Side-chain swaps in a nanobody modelled against a PTS sugar transporter subunit IIA

The starting design was a nanobody (VHH) that sat with its CDR2 loop against a helix of the target, the PTS sugar transporter subunit IIA of Thermophilibacter immobilis. All structures were predictions, and each effect on binding was a computational judgement of the modelled interface, with nothing measured.

Target sequence: MVRFVVASHASLARGLVSAVELILGLQRDFAVVELLPGETNTELCAKVDATLGEANESDGTMVFCDLLGGSPFQAFAICSLGREDMRVVYGTNLGMLLEMTVLRNDGASLDEIASKVEEVGRAQIGVLVDQFDPLDDDDF

Starting design: QVQLQESGGGLVQAGGSLRLSCAASGNISSLMIMGWYRQAPGKEREFVAGIIRGLTKYADSVKGRFTISRDNAKNTVYLQMNSLKPEDTAVYYCAAWLGGFSGGYWGQGTQVTVSS

Predicted structure:
């Protein structure tokens, strides 16, 4: 089973995981890494290294970061270089994490998850538009 | 689109030094991960060094001998290679990656040959 790590500024990652647990129940092979107020980059990198050192490398690790270019993203992204057992996604939203959790629990590989996560995540974003229009484009 | 051009390769004696440069052009972001990979004859391409902003990573085989750096004003990444060994002989490729389905970008490669 692919290990999931959720990484964020502040308590966002823990909040995302708590929502996953409410909707899907308790999850195994989840970890959280947060940049907390007052922490240095050195302290954050130590947490990243500890978290990655506990991973089962045979199944791989998918890292869900909150923000492109933020310190949690930078720390995980640099660690991912030169290895095939780790992939990093940024711009995580709850729908992305829920769908990938279902896919993982159904036995998906790291490569399969990585191939779908961006499209799935983007599909969770939109503005609700009024779809009630009995006339379509053909009436123009 | 990102275009990468390597330079600075050549022939050097063991124990010598070389500095590789990778000039990036096109739609560049300071958030891109940039780095160096190498491929020796008959072997697979392997990671050498990477950089994102101020964070760096090195392959174990080059730690302490190679240094990666980035000049954002020039959109250029450097690989300073010291204490070169014959085992460092390879084609060195610059790479840039932002993530997502856009994939990575590769340079054409520059040959480094270390003679004993």
């Amino acid at each position: 089973m692919v290990r999931f790590v959720v990484a964020s500024h502040a308590s966002l990652a823990r909040g995302l995981v708590s929502a996953v647990e409410l909707i899907l129940g308790l999850q195994r092979d989840f970890a959280v890494v947060e940049l907390l107020p007052g922490e240095t980059n050195t302290e954050l990198c130590a947490k990243v290294d500890a978290t990655l050192g506990e991973a089962n490398e045979s199944d791989g690790t998918m890292v869900f970061c909150d923000l492109l270019g933020g310190s949690p993203f930078q720390a995980f992204a640099i660690c991912s270089l030169g290895r095939e057992d780790m992939r990093v996604v940024y711009g995580t939203n709850l729908g992305m994490l829920l769908e990938m959790t279902v896919l993982r629990n159904d036995g998906a590989s790291l490569d399969e998850i990585a191939s779908k996560v961006e499209e799935v995540g983007r599909a969770q974003i939109g503005v609700l538009v009024d779809q009630f229009d009995p006339l379509d484009d053909d009436d123009f | 689109q990102v275009q990468l051009q390597e330079s600075g390769g050549g022939l050097v004696q063991a124990g010598g030094s070389l500095r590789l440069s990778c000039a990036a052009s096109g739609n560049i972001s300071s958030l891109m991960i940039m780095g160096w990979y190498r491929q020796a004859p008959g072997k697979e391409r392997e990671f050498v060094a990477g950089i994102i902003r101020g964070l760096t990573k090195y392959a174990d085989s080059v730690k302490g001998r190679f240094t990666i750096s980035r000049d954002n004003a020039k959109n250029t990444v450097y690989l300073q290679m010291n204490s070169l060994k014959p085992e460092d002989t390879a084609v060195y490729y610059c790479a840039a990656w932002l993530g997502g389905f856009s994939g990575g970008y590769w340079g054409q490669g520059t040959q480094v040959t270390v003679s004993s």

Numbering runs sequentially along each chain. In the binder's CDR2, Ile52 lay against target Phe73, Gln74 and Ile78, and Leu55 against Gln74, Ala75 and Ile78. Binder Arg53 met Gln74 and hydrogen-bonded to the Gly69 backbone, while Lys57 rested on Ile78 and hydrogen-bonded to the backbone of Cys79 and Leu81. From CDR1, Leu31 reached target Leu68, and Ile33 reached Ala77 and Leu81. Framework Phe47 covered target Leu81 and Gly82. Every swap below was made in the binder, and each step was compared with the parent, the best design up to that point.

Step 1 was Met32Ile, at a CDR1 residue with no lasting target contact. The modelled interface improved greatly, and the variant became the parent. Ile32 lay against target Leu68, while Leu31 lost that contact, Ile33 left Ala77 and Arg53 gave up its bond to Gly69. A branched side chain, stiffer than methionine, probably suited this hydrophobic spot.

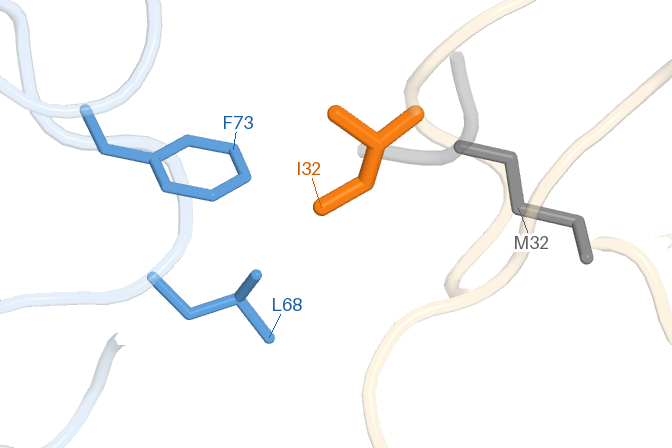
Met32Ile near target Leu68 and Phe73, with the old side chain gray, the new one orange and target residues blue. Each close-up shows one of several predicted models, with close polar atoms joined by dashes; only those that persist from model to model count as bonds in the text.

Step 2 combined Ile52Tyr, Leu55Met and Lys57Phe. All the old residues touched target Ile78; Ile52 and Leu55 also met Gln74, Leu55 now reached Cys45, and Lys57 made its backbone bonds. The set was predicted to be severely damaging, and no reliable pose emerged. Aromatic rings may have crowded the helix, and phenylalanine has no side-chain hydrogen-bond donor.

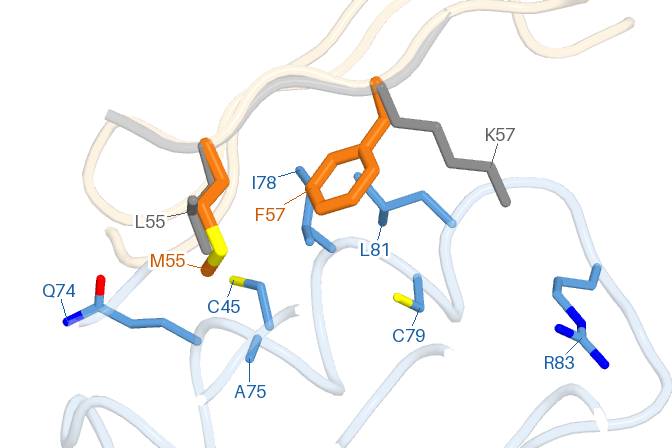
Lys57Phe and Leu55Met, overlaid on the parent's pose, near target Cys45, Gln74, Ile78 and Cys79.

Step 3 introduced Ile52Leu, Arg53Lys and Lys57Asp, at residues spanning the target from Gln74 to Leu81. These were expected to hurt badly, and the binder could not be placed with confidence. If the lysine amine had been bonding to backbone carbonyls, a short, negative aspartate would be a poor substitute, although its effect was not isolated.

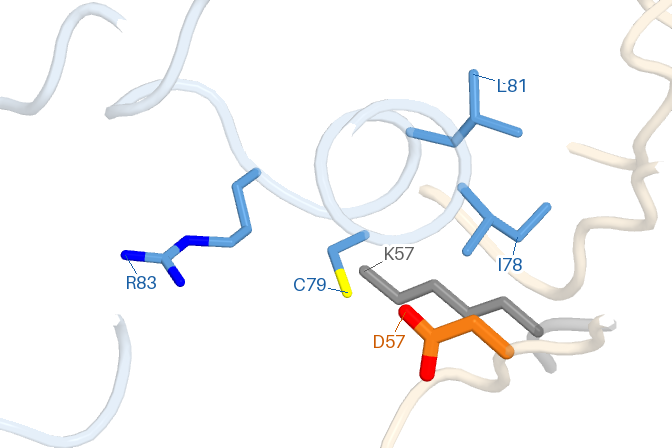
Lys57Asp beside target Ile78, Cys79, Leu81 and Arg83.

Step 4 made Gly50Ser, Leu55Ser and Phe101Leu. Besides Leu55 on the helix, it involved Gly50, which grazed target Ile78 and Leu81, and CDR3's Phe101, which grazed Tyr90. The modelled interface deteriorated sharply, leaving the pose uncertain. Polar hydroxyls beside the nonpolar Ile78 were a plausible cause.

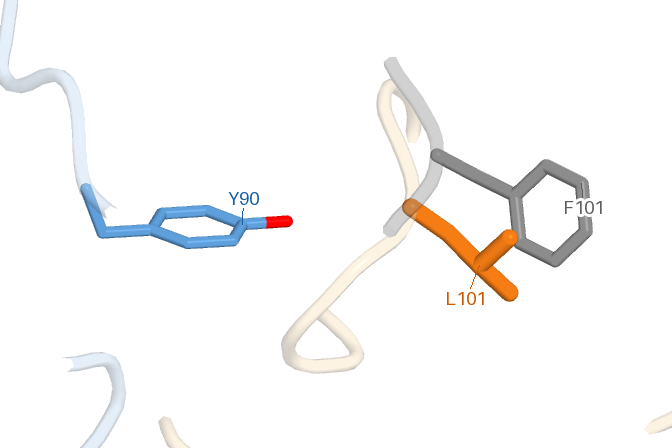
Phe101Leu, overlaid on the parent's pose, near target Tyr90.

Step 5 joined Ile52Leu and Leu55Asn, both at residues lying on target Gln74 and Ile78, with Thr56Ala, where contact with Ile78 was marginal. The result was predicted to be very damaging, with no dependable pose. Asparagine is close to leucine in size but polar, so it may have shed water without finding a partner.

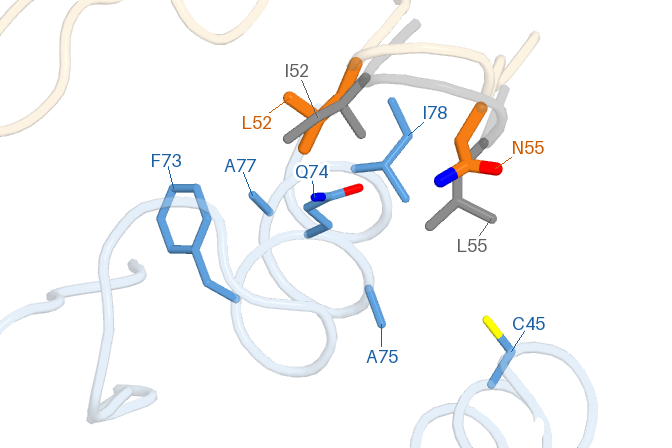
Ile52Leu and Leu55Asn near target Cys45, Phe73, Gln74 and Ile78.

Step 6 comprised Arg53Lys and Leu55Ile, at residues sharing target Gln74, and Gly99Ala, at a CDR3 residue that brushed Leu68 and Tyr90. The modelled interface deteriorated. Lys53 kept Gln74 and Ala99 brushed only Tyr90, while Ile55 retained Cys45 and Gln74 but lost Ile78. Moving the branch closer to the backbone may have spoiled the fit.

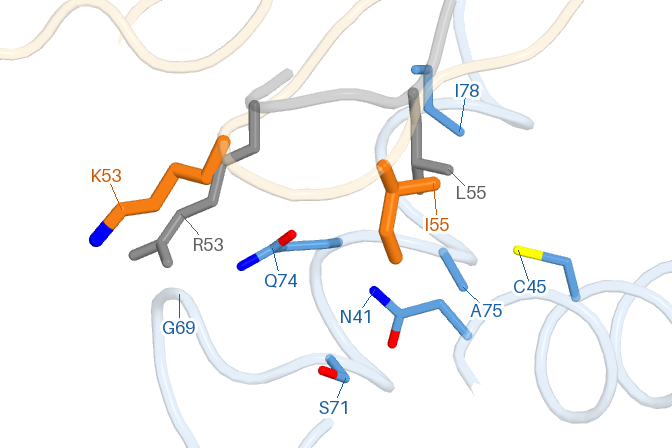
Leu55Ile and Arg53Lys near target Cys45, Gly69, Gln74 and Ile78.

In step 7, Arg53Ser, Leu55Pro and Phe101Tyr replaced the same two neighbours of target Gln74 and a light contact with Tyr90. This combination was expected to hurt. Ser53 only skimmed Gln74, Pro55 kept just Ile78, and Tyr101 found no stable partner. Binder Ile52 gained Ala77, which apparently did not make up for the thinner coverage.

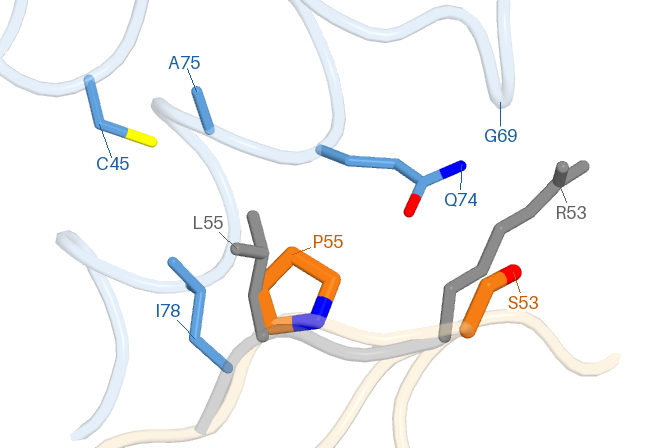
Leu55Pro and Arg53Ser near target Cys45, Gln74 and Ile78.

Step 8 brought Arg53Ile, Thr56Lys and Gly99Asn to positions that respectively met target Gln74, grazed Ile78, and grazed Leu68 and Tyr90. It was predicted to be damaging. Each new residue kept its predecessor's contacts, so these offered no explanation.

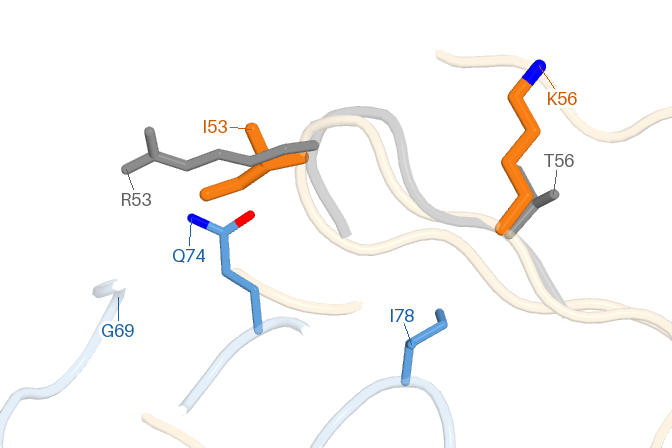
Arg53Ile and Thr56Lys near target Gly69, Gln74 and Ile78.

Step 9 combined Ile52His and Arg53Tyr, both next to target Gln74, with Gly100Leu, at a CDR3 residue whose backbone hydrogen-bonded to Tyr90. The modelled interface deteriorated greatly, and no trustworthy pose remained. Histidine may have matched Ile78 poorly, or the bond to Tyr90 may have needed a backbone shape that glycine adopts most easily.

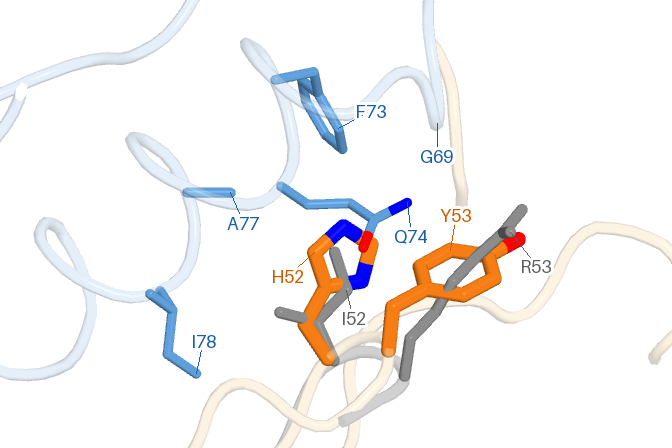
Ile52His and Arg53Tyr, overlaid on the parent's pose, near target Phe73, Gln74 and Ile78.

Step 10 tested Gly99Ala alone, where glycine lightly touched target Leu68 and Tyr90. The swap was predicted to be tolerated, without a clear gain, and the parent was kept. The added methyl settled against Leu68. This suggested that the loss in step 6 came mainly from the CDR2 swaps.

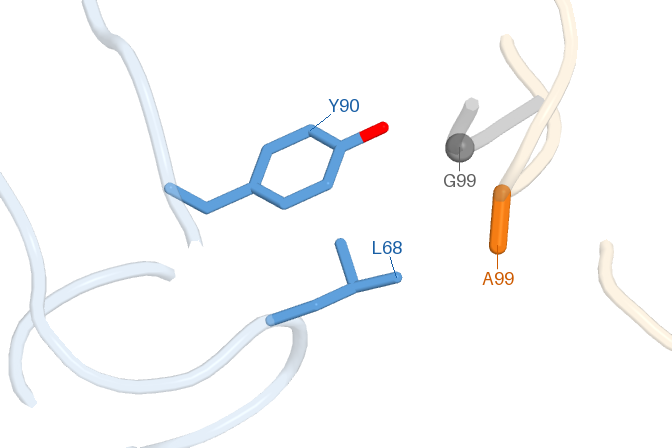
Gly99Ala between target Leu68 and Tyr90.

Step 11 made Leu55Val, Gly99Met and Gly100Thr, altering the residue on target Cys45, Gln74 and Ile78 and both glycines near Tyr90. The set was expected to hurt severely, and the binder's placement became uncertain. Valine has less reach than leucine, and replacing adjacent glycines could also have restricted CDR3.

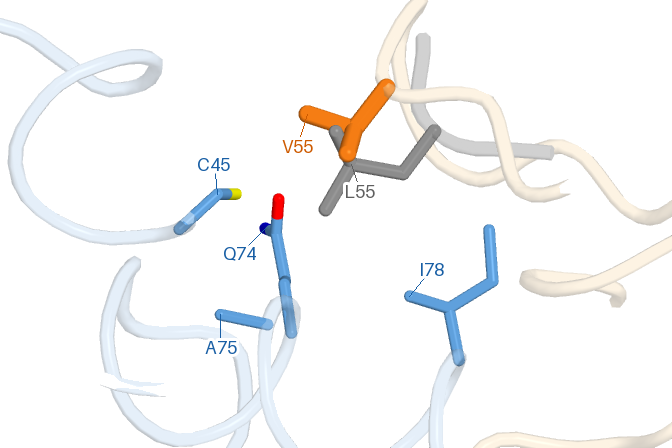
Leu55Val near target Cys45, Gln74, Ala75 and Ile78.

Step 12 paired Leu55Gln at that same helix contact with Ile51Val and Gly99Val, whose old residues skimmed target Ile78 and the Leu68–Tyr90 patch, respectively. The modelled interface deteriorated steeply, without a credible pose. A polar amide in place of leucine was again a likely contributor.

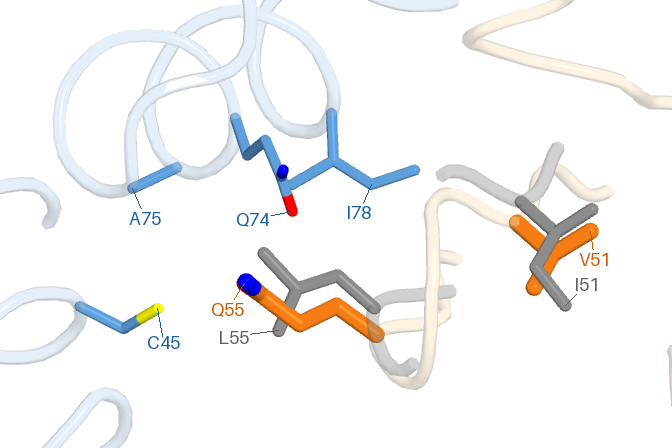
Leu55Gln and Ile51Val near target Cys45, Gln74, Ala75 and Ile78.

Step 13 introduced Ile33Met, Gly50Arg and Trp97Phe. Ile33 lay on target Leu81, Gly50 was close to Ile78 and Leu81, and Trp97 in CDR3 had no persistent contact. The swaps were predicted to be highly damaging and gave no reliable pose. A long, charged arginine may not have fitted where glycine had been.

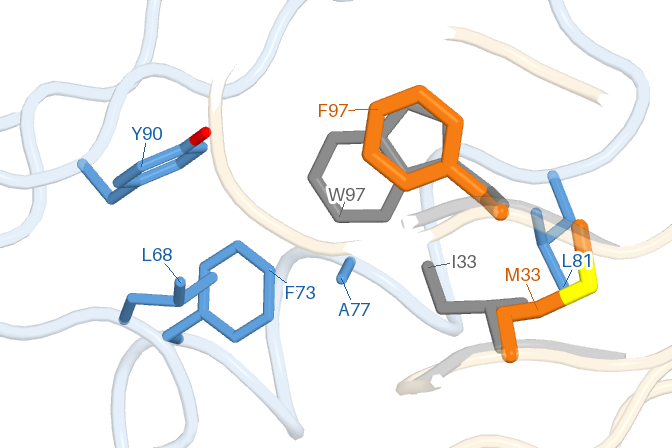
Trp97Phe and Ile33Met, overlaid on the parent's pose, near target Leu68, Phe73, Leu81 and Tyr90.

Step 14 made Gly54Asp in CDR2 and Ser102Arg and Gly104Ala in CDR3, all at residues lacking a regular target contact. The set was predicted to be advantageous and became the parent. Arg102 formed a salt bridge with target Glu118, while Asp54 and Ala104 remained without partners. The charge pair was a plausible reason, but no variant isolated it.

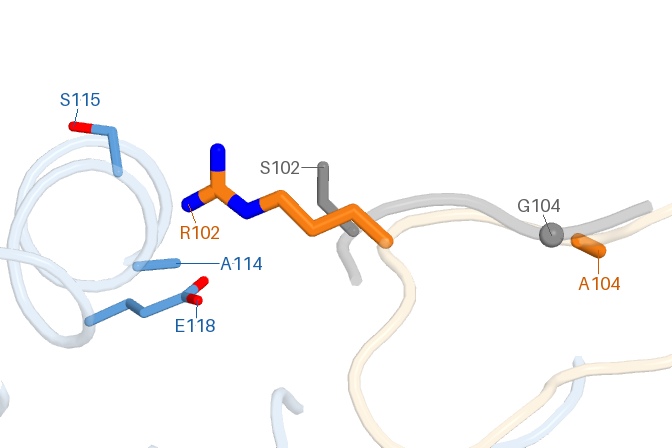
Ser102Arg and Gly104Ala near target Ala114, Ser115 and Glu118.

Step 15 was Gly50Val alone, at the glycine skirting target Ile78 and Leu81. It was expected to hurt greatly, and the binder could no longer be placed reliably. Serine and arginine here had accompanied similar losses, so the likely problem was a lack of room, whatever the side chain's polarity.

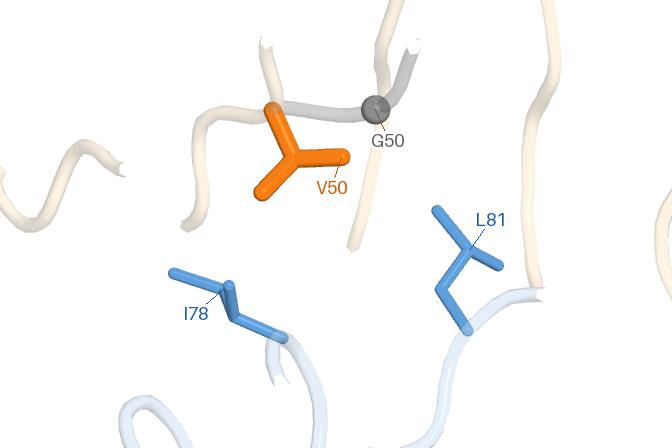
Gly50Val beside target Ile78 and Leu81.

Step 16 combined Ile52Val, Trp97Asn and Gly99Ile. Ile52 lay on target Gln74 and Ile78, Trp97 had no consistent partner, and Gly99 brushed Leu68 and Tyr90. The modelled interface deteriorated. Val52 kept its contacts, Asn97 made none and Ile99 met Leu68, but binder Lys57 stopped resting against Cys79. The contacts did not single out a cause.

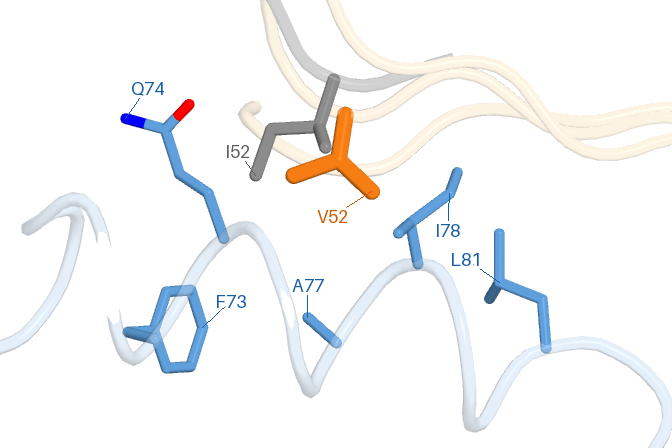
Ile52Val near target Phe73, Gln74, Ala77 and Ile78.

Step 17 was the single swap Leu55Ala, at a residue that in this parent covered target Cys45, Gln74, Ala75 and Ile78. It was predicted to be severely damaging. Ala55 retained only Ile78, and Lys57 no longer lay against Cys79, although binder Ile32 gained Phe73. Leucine's size and shape probably filled this site, consistent with the losses in all the earlier variants that replaced it.

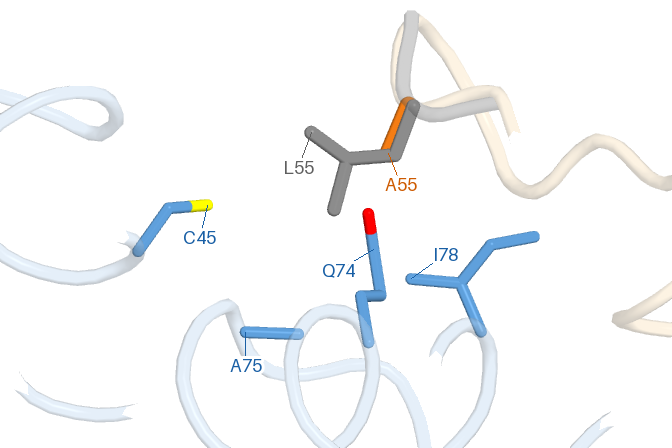
Leu55Ala near target Cys45, Gln74, Ala75 and Ile78.

Step 18 made Leu31Ile, Arg53Gly and Phe101Glu. Leu31 had no enduring contact, Arg53 lay against target Gln74, and Phe101 grazed Tyr90. The modelled interface improved, and the swaps were kept. Ile31 remained without a partner, Gly53 only skimmed Gln74, and Glu101 still grazed Tyr90. These contacts did not account for the gain, though the arginine was evidently dispensable here.

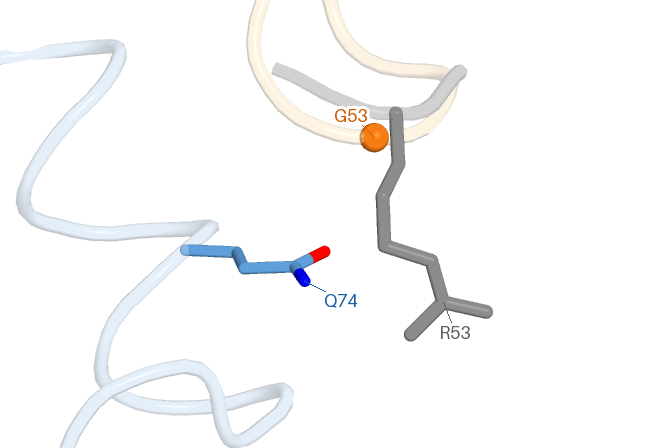
Arg53Gly beside target Gln74.

That variant was the best overall, with a confidently predicted interface far better than the starting one. It carried Leu31Ile, Met32Ile, Arg53Gly, Gly54Asp, Phe101Glu, Ser102Arg and Gly104Ala.

Final design: QVQLQESGGGLVQAGGSLRLSCAASGNISSIIIMGWYRQAPGKEREFVAGIIGDLTKYADSVKGRFTISRDNAKNTVYLQMNSLKPEDTAVYYCAAWLGGERGAYWGQGTQVTVSS

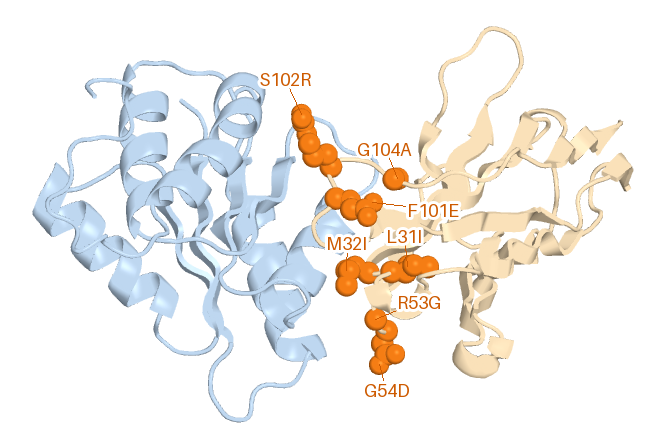
The final complex, with the target pale blue, the binder pale orange and side chains differing from the start as orange spheres.

In the final model, binder Ile32 lay against target Phe73, and Trp97 now met Leu68, Phe73 and Tyr90. The salt bridge from Arg102 to Glu118 was no longer among the contacts, so it could not be considered essential.

Overall, the predictions favored a close, mostly hydrophobic fit to the target helix around Gln74 and Ile78. The clearest preferences, each backed by a single swap, were for leucine at binder position 55, glycine at 50 and isoleucine over methionine at 32. Ile52 on the helix, Lys57 bonding to the Cys79 and Leu81 backbone, and Gly100 bonding to Tyr90 also seemed worth keeping, although they were changed only in combination. Ile33 and Phe47 supplied nonpolar cover for target Leu81, and Trp97 an aromatic surface near Phe73. The predictions argued against adding a side chain at 50, making 55 smaller, polar or differently branched, and putting rings at 52 or aromatic or acidic groups at 57. They favored leaving that core intact and varying its edges, such as positions 53, 54, 101 and 102.